Scientist: How does a binder cover a surface where aromatic rings lie among charged side chains and exposed backbone? That is the problem at this site on the cyclophilin-like domain-containing protein from Turicimonas.

The target is: MAAEIYLECDGKEYSVSLNDSQEAKEFLKQLPQELKFEDYGAFERIAYLTKKLAPVGPANGFTPLTGDLTYYAPWGNLAVFIKDFRPSTGLYSLGTLSPEALKSIKESGSRKIRFYSKD

The starting 90-residue minibinder is: SNYKLDLKDPRTIELLKFFSRFLDSVGDLGGYDNVDYDSKDFQSLIRNMKKQIEINNYSADFVEAAFREVAKQKGVSEEVTDKLLDYFLN

Backbone model:
Amino acid sequence: MAAEIYLECDGKEYSVSLNDSQEAKEFLKQLPQELKFEDYGAFERIAYLTKKLAPVGPANGFTPLTGDLTYYAPWGNLAVFIKDFRPSTGLYSLGTLSPEALKSIKESGSRKIRFYSKD
Amino acid sequence: SNYKLDLKDPRTIELLKFFSRFLDSVGDLGGYDNVDYDSKDFQSLIRNMKKQIEINNYSADFVEAAFREVAKQKGVSEEVTDKLLDYFLN
């Protein structure tokens, strides 16, 4: 069963549905966590985790879509996709963001996003 | 001086994947022959690749050999390849 977590961006809270993957469970264990996101090309915003997620599942071709919350294992970064992109080995889906959450992230000047659970 | 890649080495395979993703991102910005090297989008790709090279302490020869391998596979001209390498290795 997928877990529900939250993100806060510029004072607004949005729910985030994590999938039930091992990597999503490992991300959940690291919460709460505040991260500053930066541009990476025209397709994604990234932030490096202080601790890489481990273990992660088998690496498969994953095709990111706009709004996907993902993890790139080779660098240890989260990536939020703001446009669709081609498949990348080493990229893992963690869950998806609502259009409203994505819009808030795209418009944020601080680029700080706090992820947390309400357990 | 020609660095020989060990294509069976997991570190080599991983670096080739880094450069493959990098070059796909560059190409999708408008094509390899039309790179706007001053754009924020391109600079963000370079900044993050340079960070990974530094963190992993890859040698300049290893970076060049791996990048040229992937650039050749993707049909990137030698001129553009040299320009991109200059950004990585300056």
């Amino acid at each position: 069963m997928a877990a529900e977590i939250y993100l806060e961006c510029d004072g607004k809270e949005y729910s985030v549905s994590l999938n039930d993957s091992q990597e999503a469970k490992e991300f959940l264990k690291q919460l709460p966590q505040e991260l500053k996101f930066e541009d990476y090309g025209a397709f994604e915003r990234i932030a490096y985790l202080t601790k890489k997620l481990a273990p992660v599942g088998p690496a498969n071709g994953f095709t990111p879509l706009t709004g996907d919350l993902t993890y790139y294992a080779p660098w240890g970064n989260l990536a939020v996709f703001i446009k669709d992109f081609r498949p990348s080995t080493g990229l893992y889906s963690l869950g998806t963001l609502s259009p409203e959450a994505l819009k808030s992230i795209k418009e944020s000047g601080s680029r700080k996003i706090r992820f947390y659970s309400k357990d | 001086s020609n660095y020989k890649l060990d294509l069976k080495d997991p570190r080599t395979i991983e670096l080739l994947k880094f450069f493959s993703r990098f070059l796909d991102s560059v190409g999708d910005l408008g094509g390899y022959d039309n790179v706007d090297y001053d754009s924020k989008d391109f600079q963000s790709l370079i900044r993050n690749m340079k960070k990974q090279i530094e963190i992993n302490n890859y040698s300049a020869d290893f970076v060049e050999a791996a990048f040229r391998e992937v650039a050749k596979q993707k049909g990137v001209s030698e001129e553009v390849t040299d320009k991109l390498l200059d950004y990585f290795l300056n």

Colleague: The binder lays two helices across the target's strands and loops. All structures and outcomes here come from computed predictions, with no measured affinities behind them.

Scientist: Take D24I, S25A and N48S. Binder Asp24 forms a salt bridge with target Arg86, Ser25 grazes target Phe43 and Phe85, and Asn48 hydrogen-bonds to target Tyr48 while touching Tyr40 and Trp75.

Colleague: Predicted binding is reduced, so the start remains the current lead. No reliable pose emerges. Losing the salt bridge or the hydrogen bond could be responsible.

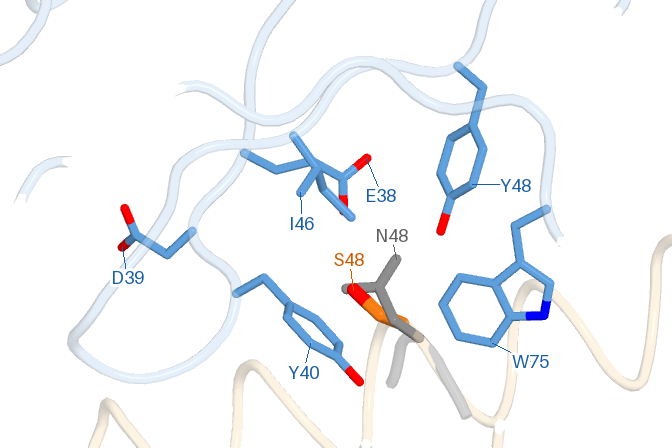
N48S near target Tyr40, Tyr48 and Trp75, with the old side chain gray, the new one orange and target residues blue. The close-ups each come from a single predicted structure, whose polar contacts are dashed; some don't hold up in repeat predictions, and the text doesn't count them.

Scientist: What about F18Q with K51R? Binder Phe18 rests on target Pro74 and Trp75, and Lys51 on target Tyr48.

Colleague: This design is far superior by the score and becomes the current lead. Gln18 touches target Trp75 and hydrogen-bonds to it, while Arg51 stays against Tyr48. Binder Lys40 gains a salt bridge to target Asp39, though Ser44 leaves that residue and Gln52 loses its bond to Tyr48. Glutamine may suit tryptophan's mix of ring surface and polar NH, but either change could be responsible.

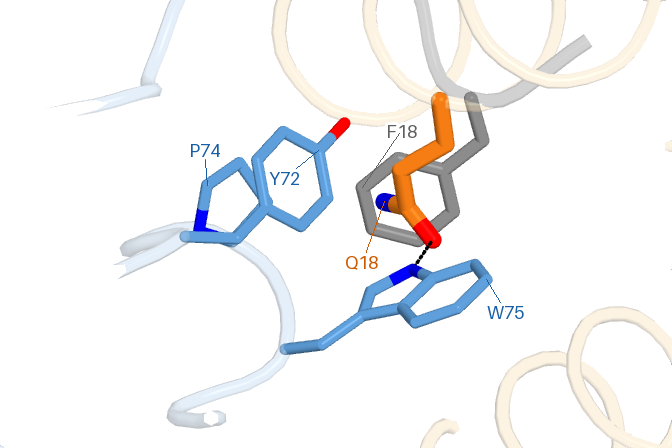
F18Q beside target Tyr72, Pro74 and Trp75.

Scientist: And S25W with S44Y? Binder Ser25 skims target Tyr40, Phe43 and Phe85, and Ser44 hydrogen-bonds to the backbone of target Gly41.

Colleague: Predicted binding is greatly reduced, and the binder's placement is uncertain. Large rings may not fit where these serines sit.

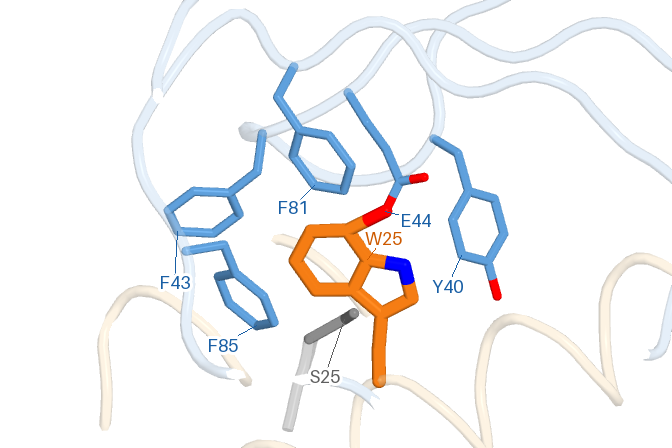
S25W among target Tyr40, Phe43 and Phe85.

Scientist: Consider M49I and R51M, on helix 2. Met49 only brushes target Trp75, while Arg51 lies against target Tyr48.

Colleague: The pair is predicted to destabilize the complex. Ile49 contacts Trp75 and Met51 keeps Tyr48. Despite new hydrogen bonds elsewhere, binder Asp24 loses its salt bridge and Asn48 loses contact with target Glu38 and Trp75, which may outweigh the gains.

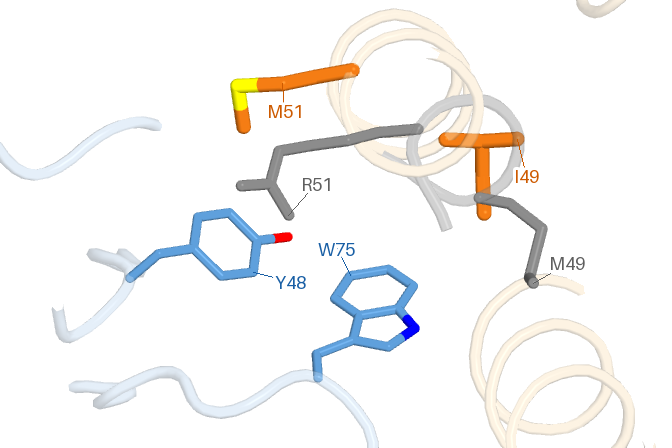
R51M and M49I with target Tyr48 and Trp75.

Scientist: What does S44R do alone, replacing the serine bonded to target Gly41?

Colleague: It is far inferior by the score. Arg44 forms a salt bridge with target Asp39, but the backbone bond disappears, as do binder Lys40's bridge to Asp39 and Asn48's bond to target Glu38. A small hydroxyl probably fits this loop better than a long charged side chain.

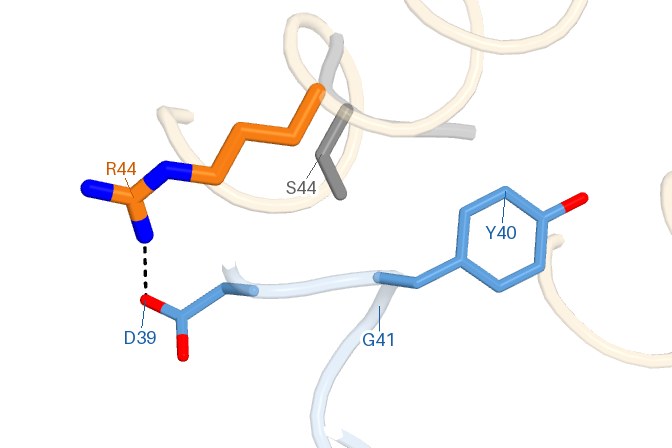
S44R beside target Asp39, Tyr40 and Gly41.

Scientist: How about L45Y, R47Y and R51E? Binder Leu45 covers target Tyr40 and Gly41, Arg47 pairs with target Glu38, and Arg51 meets target Tyr48.

Colleague: Predicted binding is sharply reduced, with no dependable pose. Crowding at 45 or lost positive charge near the target's acidic strand might explain it.

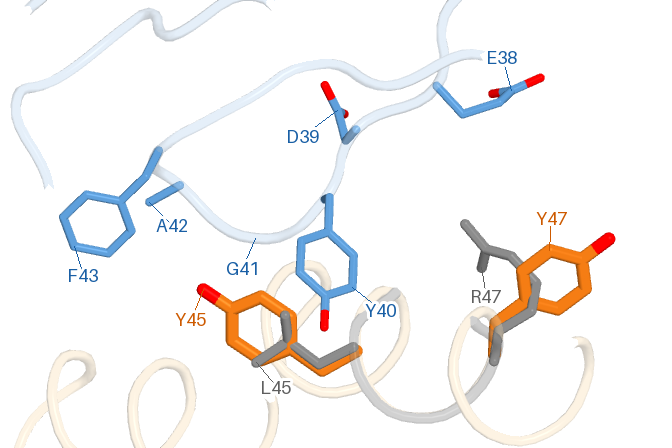
L45Y and R47Y near target Glu38, Tyr40 and Gly41.

Scientist: Then R21Q with R51D? Binder Arg21 pairs with target Glu44 and leans on Tyr72, and Arg51 touches target Tyr48.

Colleague: Together they are predicted to destabilize the complex severely. The new contacts are uncertain, but glutamine cannot keep the salt bridge, and aspartate offers little surface to a ring.

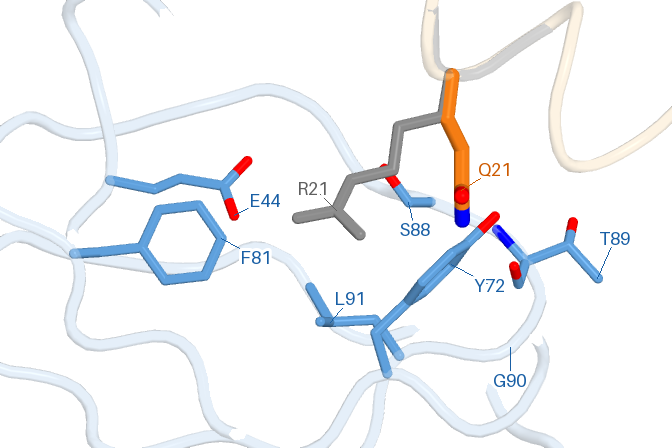
R21Q, laid onto the earlier design's pose, near target Glu44, Tyr72 and Ser88.

Scientist: K17A shortens a helix 1 lysine that touches target Thr89. What follows?

Colleague: Predicted binding is improved, making this the current lead. Ala17 still touches Thr89, so the contacts don't explain the gain. Alanine's preference for helices may contribute.

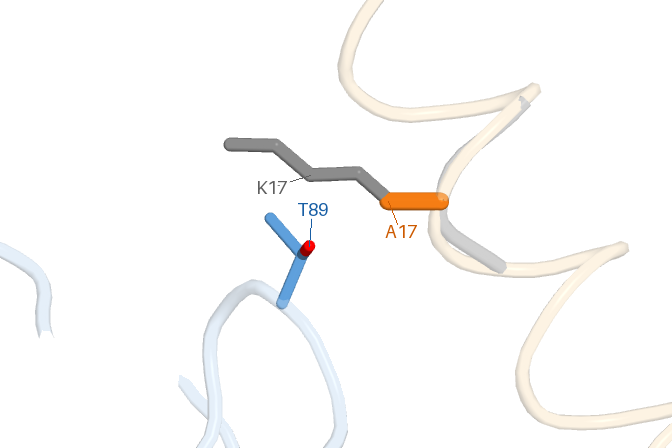
K17A beside target Thr89.

Scientist: Now D24I with Q52R. Binder Asp24 touches target Phe85 and pairs with Arg86, and Gln52 lies on target Trp75.

Colleague: The design is far inferior by the score and has no trustworthy pose. Isoleucine again removes the charge facing Arg86, though arginine might also be too bulky at 52.

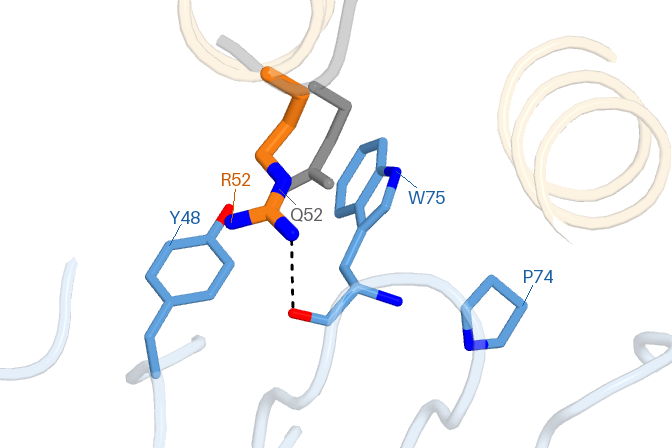
Q52R near target Tyr48, Pro74 and Trp75.

Scientist: And D28A? Binder Asp28 also pairs with target Arg86, and rests against Phe43 and Phe85.

Colleague: This change is predicted to stabilize the complex and is carried forward. Ala28 keeps both ring contacts without the salt bridge. A methyl group is probably easier to bury there than a carboxylate, and binder Asp24 still partners Arg86.

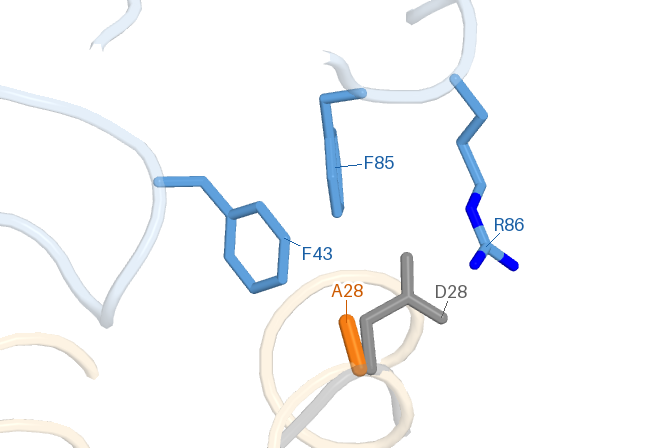
D28A with target Phe43, Phe85 and Arg86.

Scientist: What of A17I, Y32D and D41G? Binder Ala17 touches target Thr89, Tyr32 sits in a loop without a lasting target contact, and Asp41 meets target Gly41 and Ala42.

Colleague: Predicted binding is reduced. Ile17 keeps Thr89, Asp32 stays unengaged, and the new glycine hardly reaches target Gly41. Binder Leu29 picks up that residue, while Met49 leaves target Trp75. Glycine may loosen helix 2, but its effect isn't isolated.

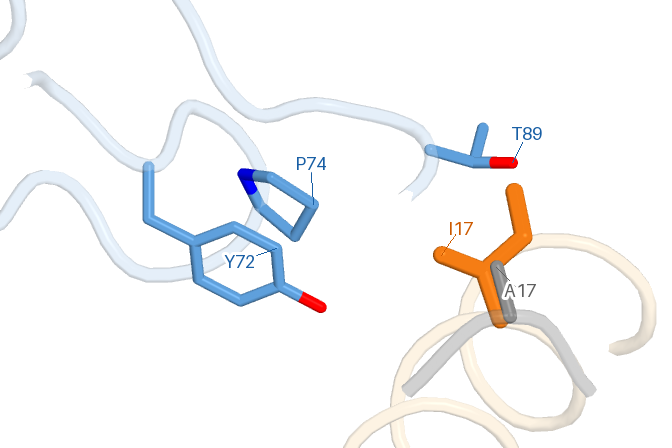
A17I near target Tyr72, Pro74 and Thr89.

Scientist: Take Q18Y with R51V. Binder Gln18 hydrogen-bonds to target Trp75, and Arg51 covers target Tyr48.

Colleague: By the score, that is far inferior. Tyr18 touches Trp75 without the bond, and Val51 makes no lasting contact. Binder Asn48 also loses its bond to target Glu38. New bonds to target Tyr72 and Tyr48 apparently fail to compensate.

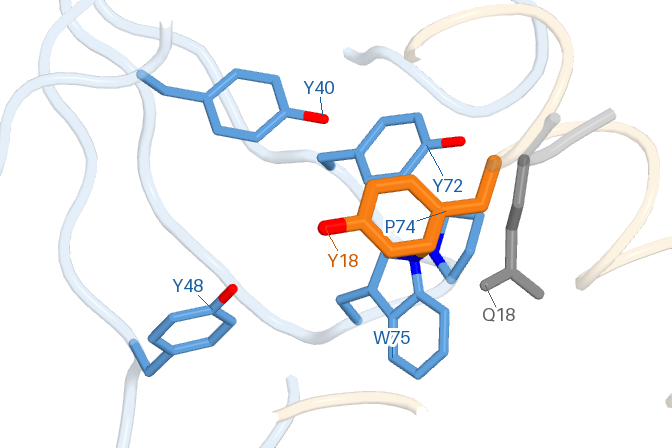
Q18Y among target Tyr72, Pro74 and Trp75.

Scientist: How do D41S, L45I and Q52S fare? Binder Asp41 touches target Gly41 and Ala42, Leu45 meets target Tyr40 and Gly41, and Gln52 meets target Trp75.

Colleague: Predicted binding is improved, and all three enter the current lead. The new residues keep those partners except Ala42. Binder Ser25 settles against target Tyr40, while Lys40, Asn48 and Met49 lose links to target Asp39, Glu38 and Trp75, respectively. Smaller side chains may let the helices seat better, but the contacts give no clear explanation.

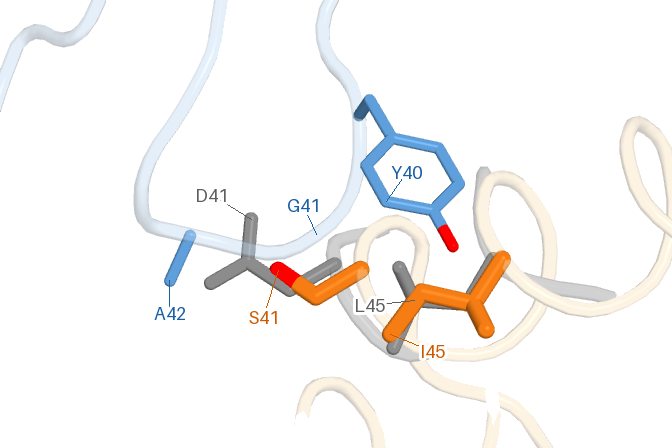
L45I and D41S beside target Tyr40, Gly41 and Ala42.

Scientist: Next come S44T, I45N and M49E. Binder Ser44 bonds to target Gly41, Ile45 covers that glycine and Tyr40, and Met49 grazes target Trp75.

Colleague: They are predicted to destabilize the complex greatly, leaving its geometry unresolved. Replacing two nonpolar side chains with polar ones near aromatic rings could be costly, and threonine might crowd the loop.

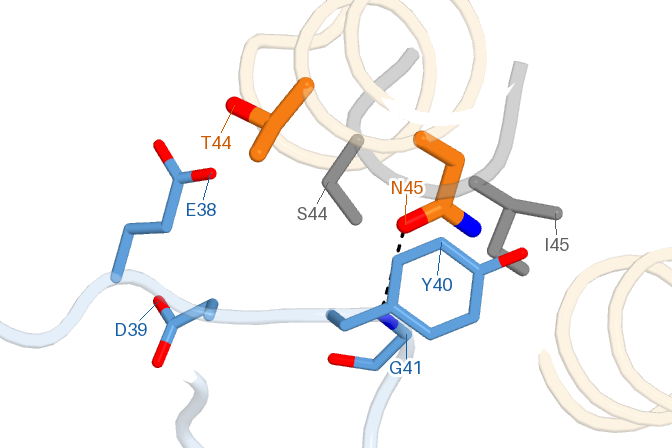
I45N and S44T near target Asp39, Tyr40 and Gly41.

Scientist: And D24F, S41L and S44Q? Binder Asp24 contacts target Phe85 and Arg86, and both serines meet target Gly41.

Colleague: Predicted binding is much reduced. Phe24 touches target Phe43, Phe85 and Arg86, while Leu41 and Gln44 shift to target Asp39. Contacts with target Thr89, Ser88 and Tyr40 are lost elsewhere. Added bulk seems a poor substitute for the salt bridge and backbone bond.

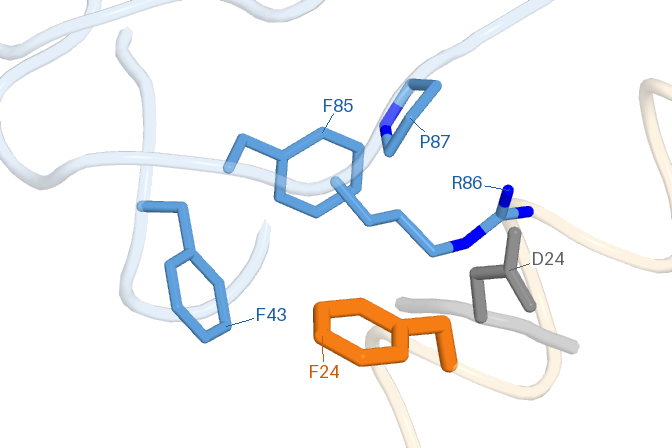
D24F among target Phe43, Phe85 and Arg86.

Scientist: What about E14V, where the binder's glutamate touches target Pro74?

Colleague: Predicted binding is essentially unchanged, so Glu14 stays. Valine touches the same proline, suggesting that this contact needs no charge.

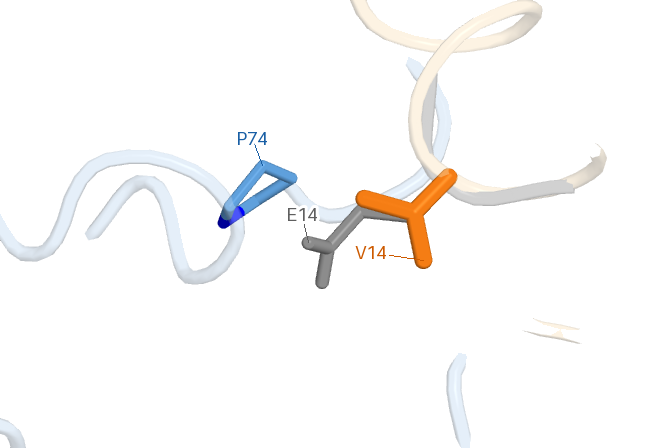
E14V beside target Pro74.

Scientist: Consider S41N, I45L and N57R. Binder Ser41 touches target Gly41, Ile45 covers target Tyr40 and Gly41, and loop residue Asn57 has no regular target partner.

Colleague: The design is about level by the score, and the current lead stands. Asn41 adds target Ala42, Leu45 keeps the same partners, and Arg57 stays free, while binder Ser25 loses Tyr40. Either leucine or isoleucine seems acceptable at 45.

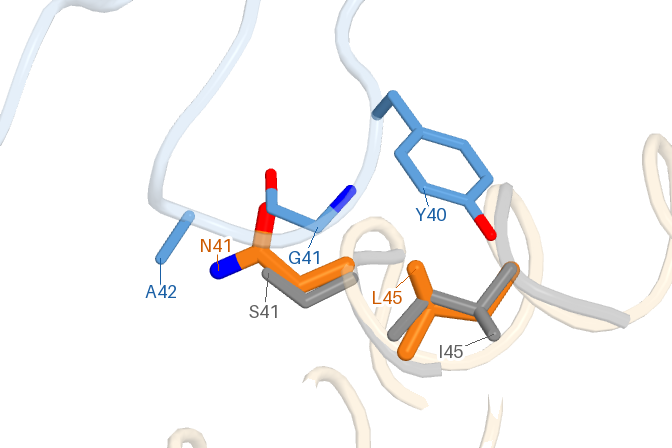
I45L and S41N with target Tyr40, Gly41 and Ala42.

Scientist: Then E14R, R47H and R51V? The old residues meet target Pro74, Glu38 and Tyr48, respectively.

Colleague: That combination is far inferior by the score. Arg14 keeps Pro74, but neither His47 nor Val51 holds a target contact, probably because they lack arginine's reach.

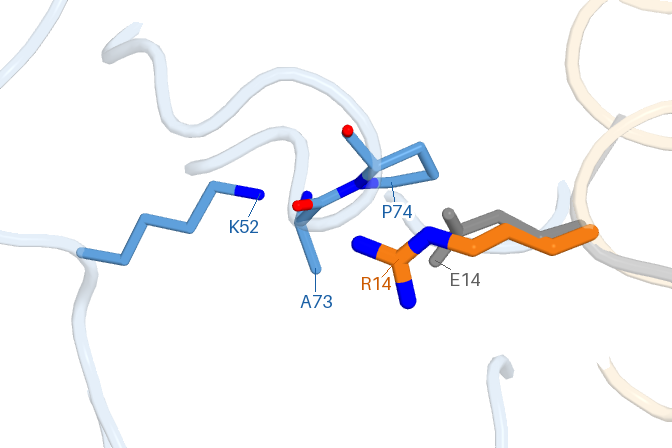
E14R near target Lys52, Ala73 and Pro74.

Scientist: And E14K with R21A? Binder Glu14 touches target Pro74, while Arg21 pairs with target Glu44 amid Tyr40, Tyr72 and Ser88.

Colleague: Predicted binding is greatly reduced, with no credible pose. Losing arginine's charge and surface is the likelier cause, although Lys14 may contribute.

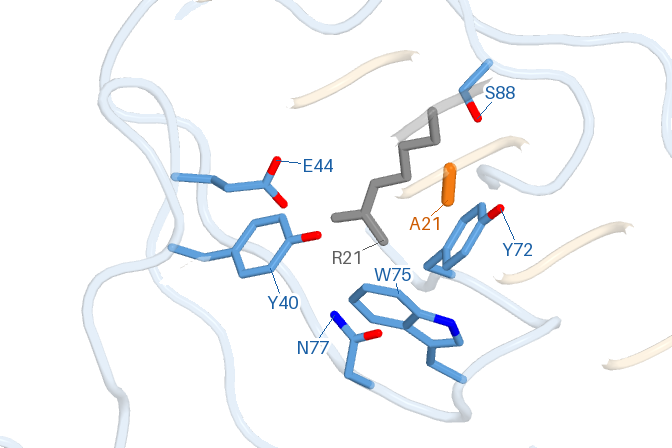
R21A among target Tyr40, Glu44, Tyr72 and Ser88.

Scientist: Which design is best overall?

Colleague: The one carrying K17A, F18Q, D28A, D41S, L45I, K51R and Q52S. It is far superior to the start by the score, and its interface is predicted with confidence.

Its sequence is: SNYKLDLKDPRTIELLAQFSRFLDSVGALGGYDNVDYDSKSFQSIIRNMKRSIEINNYSADFVEAAFREVAKQKGVSEEVTDKLLDYFLN

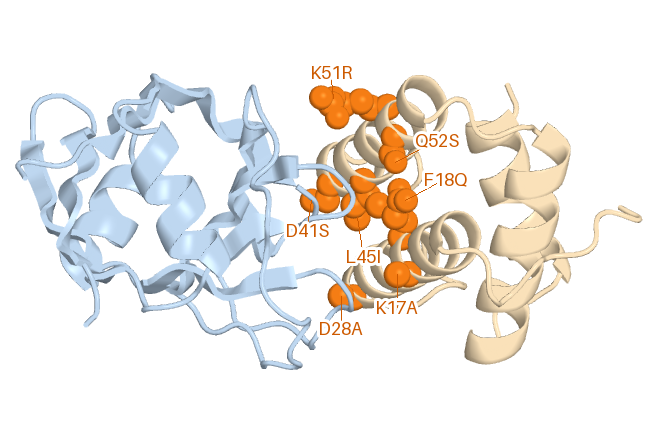
The final complex, with the target pale blue, the binder pale orange and side chains that differ from the start as orange spheres.

Scientist: So what does this target want from a binder?

Colleague: On helix 1, the predictions favor Gln18 bonding to target Trp75, Arg21 pairing with target Glu44, and Asp24 pairing with target Arg86. Alanine suits position 17, against target Thr89, and position 28, against target Phe43 and Phe85.

On helix 2, they favor a small Ser44 bonding to the backbone of target Gly41, and isoleucine or leucine at 45 over target Tyr40. Arg47 reaches target Glu38, Asn48 and Arg51 engage target Tyr48, and serines suffice at 41 and 52. The evidence is cleanest at 17, 28 and 44, where single changes isolate the effect, while the other preferences rest on combinations.

The predictions argue against bulk at 44, polar residues at 45, short or acidic replacements for the interface arginines, and nonpolar replacements for Asp24. A salt bridge has to suit its surroundings: predicted binding is improved when Ala28 gives one up, and greatly reduced when Arg44 makes one in place of a backbone hydrogen bond.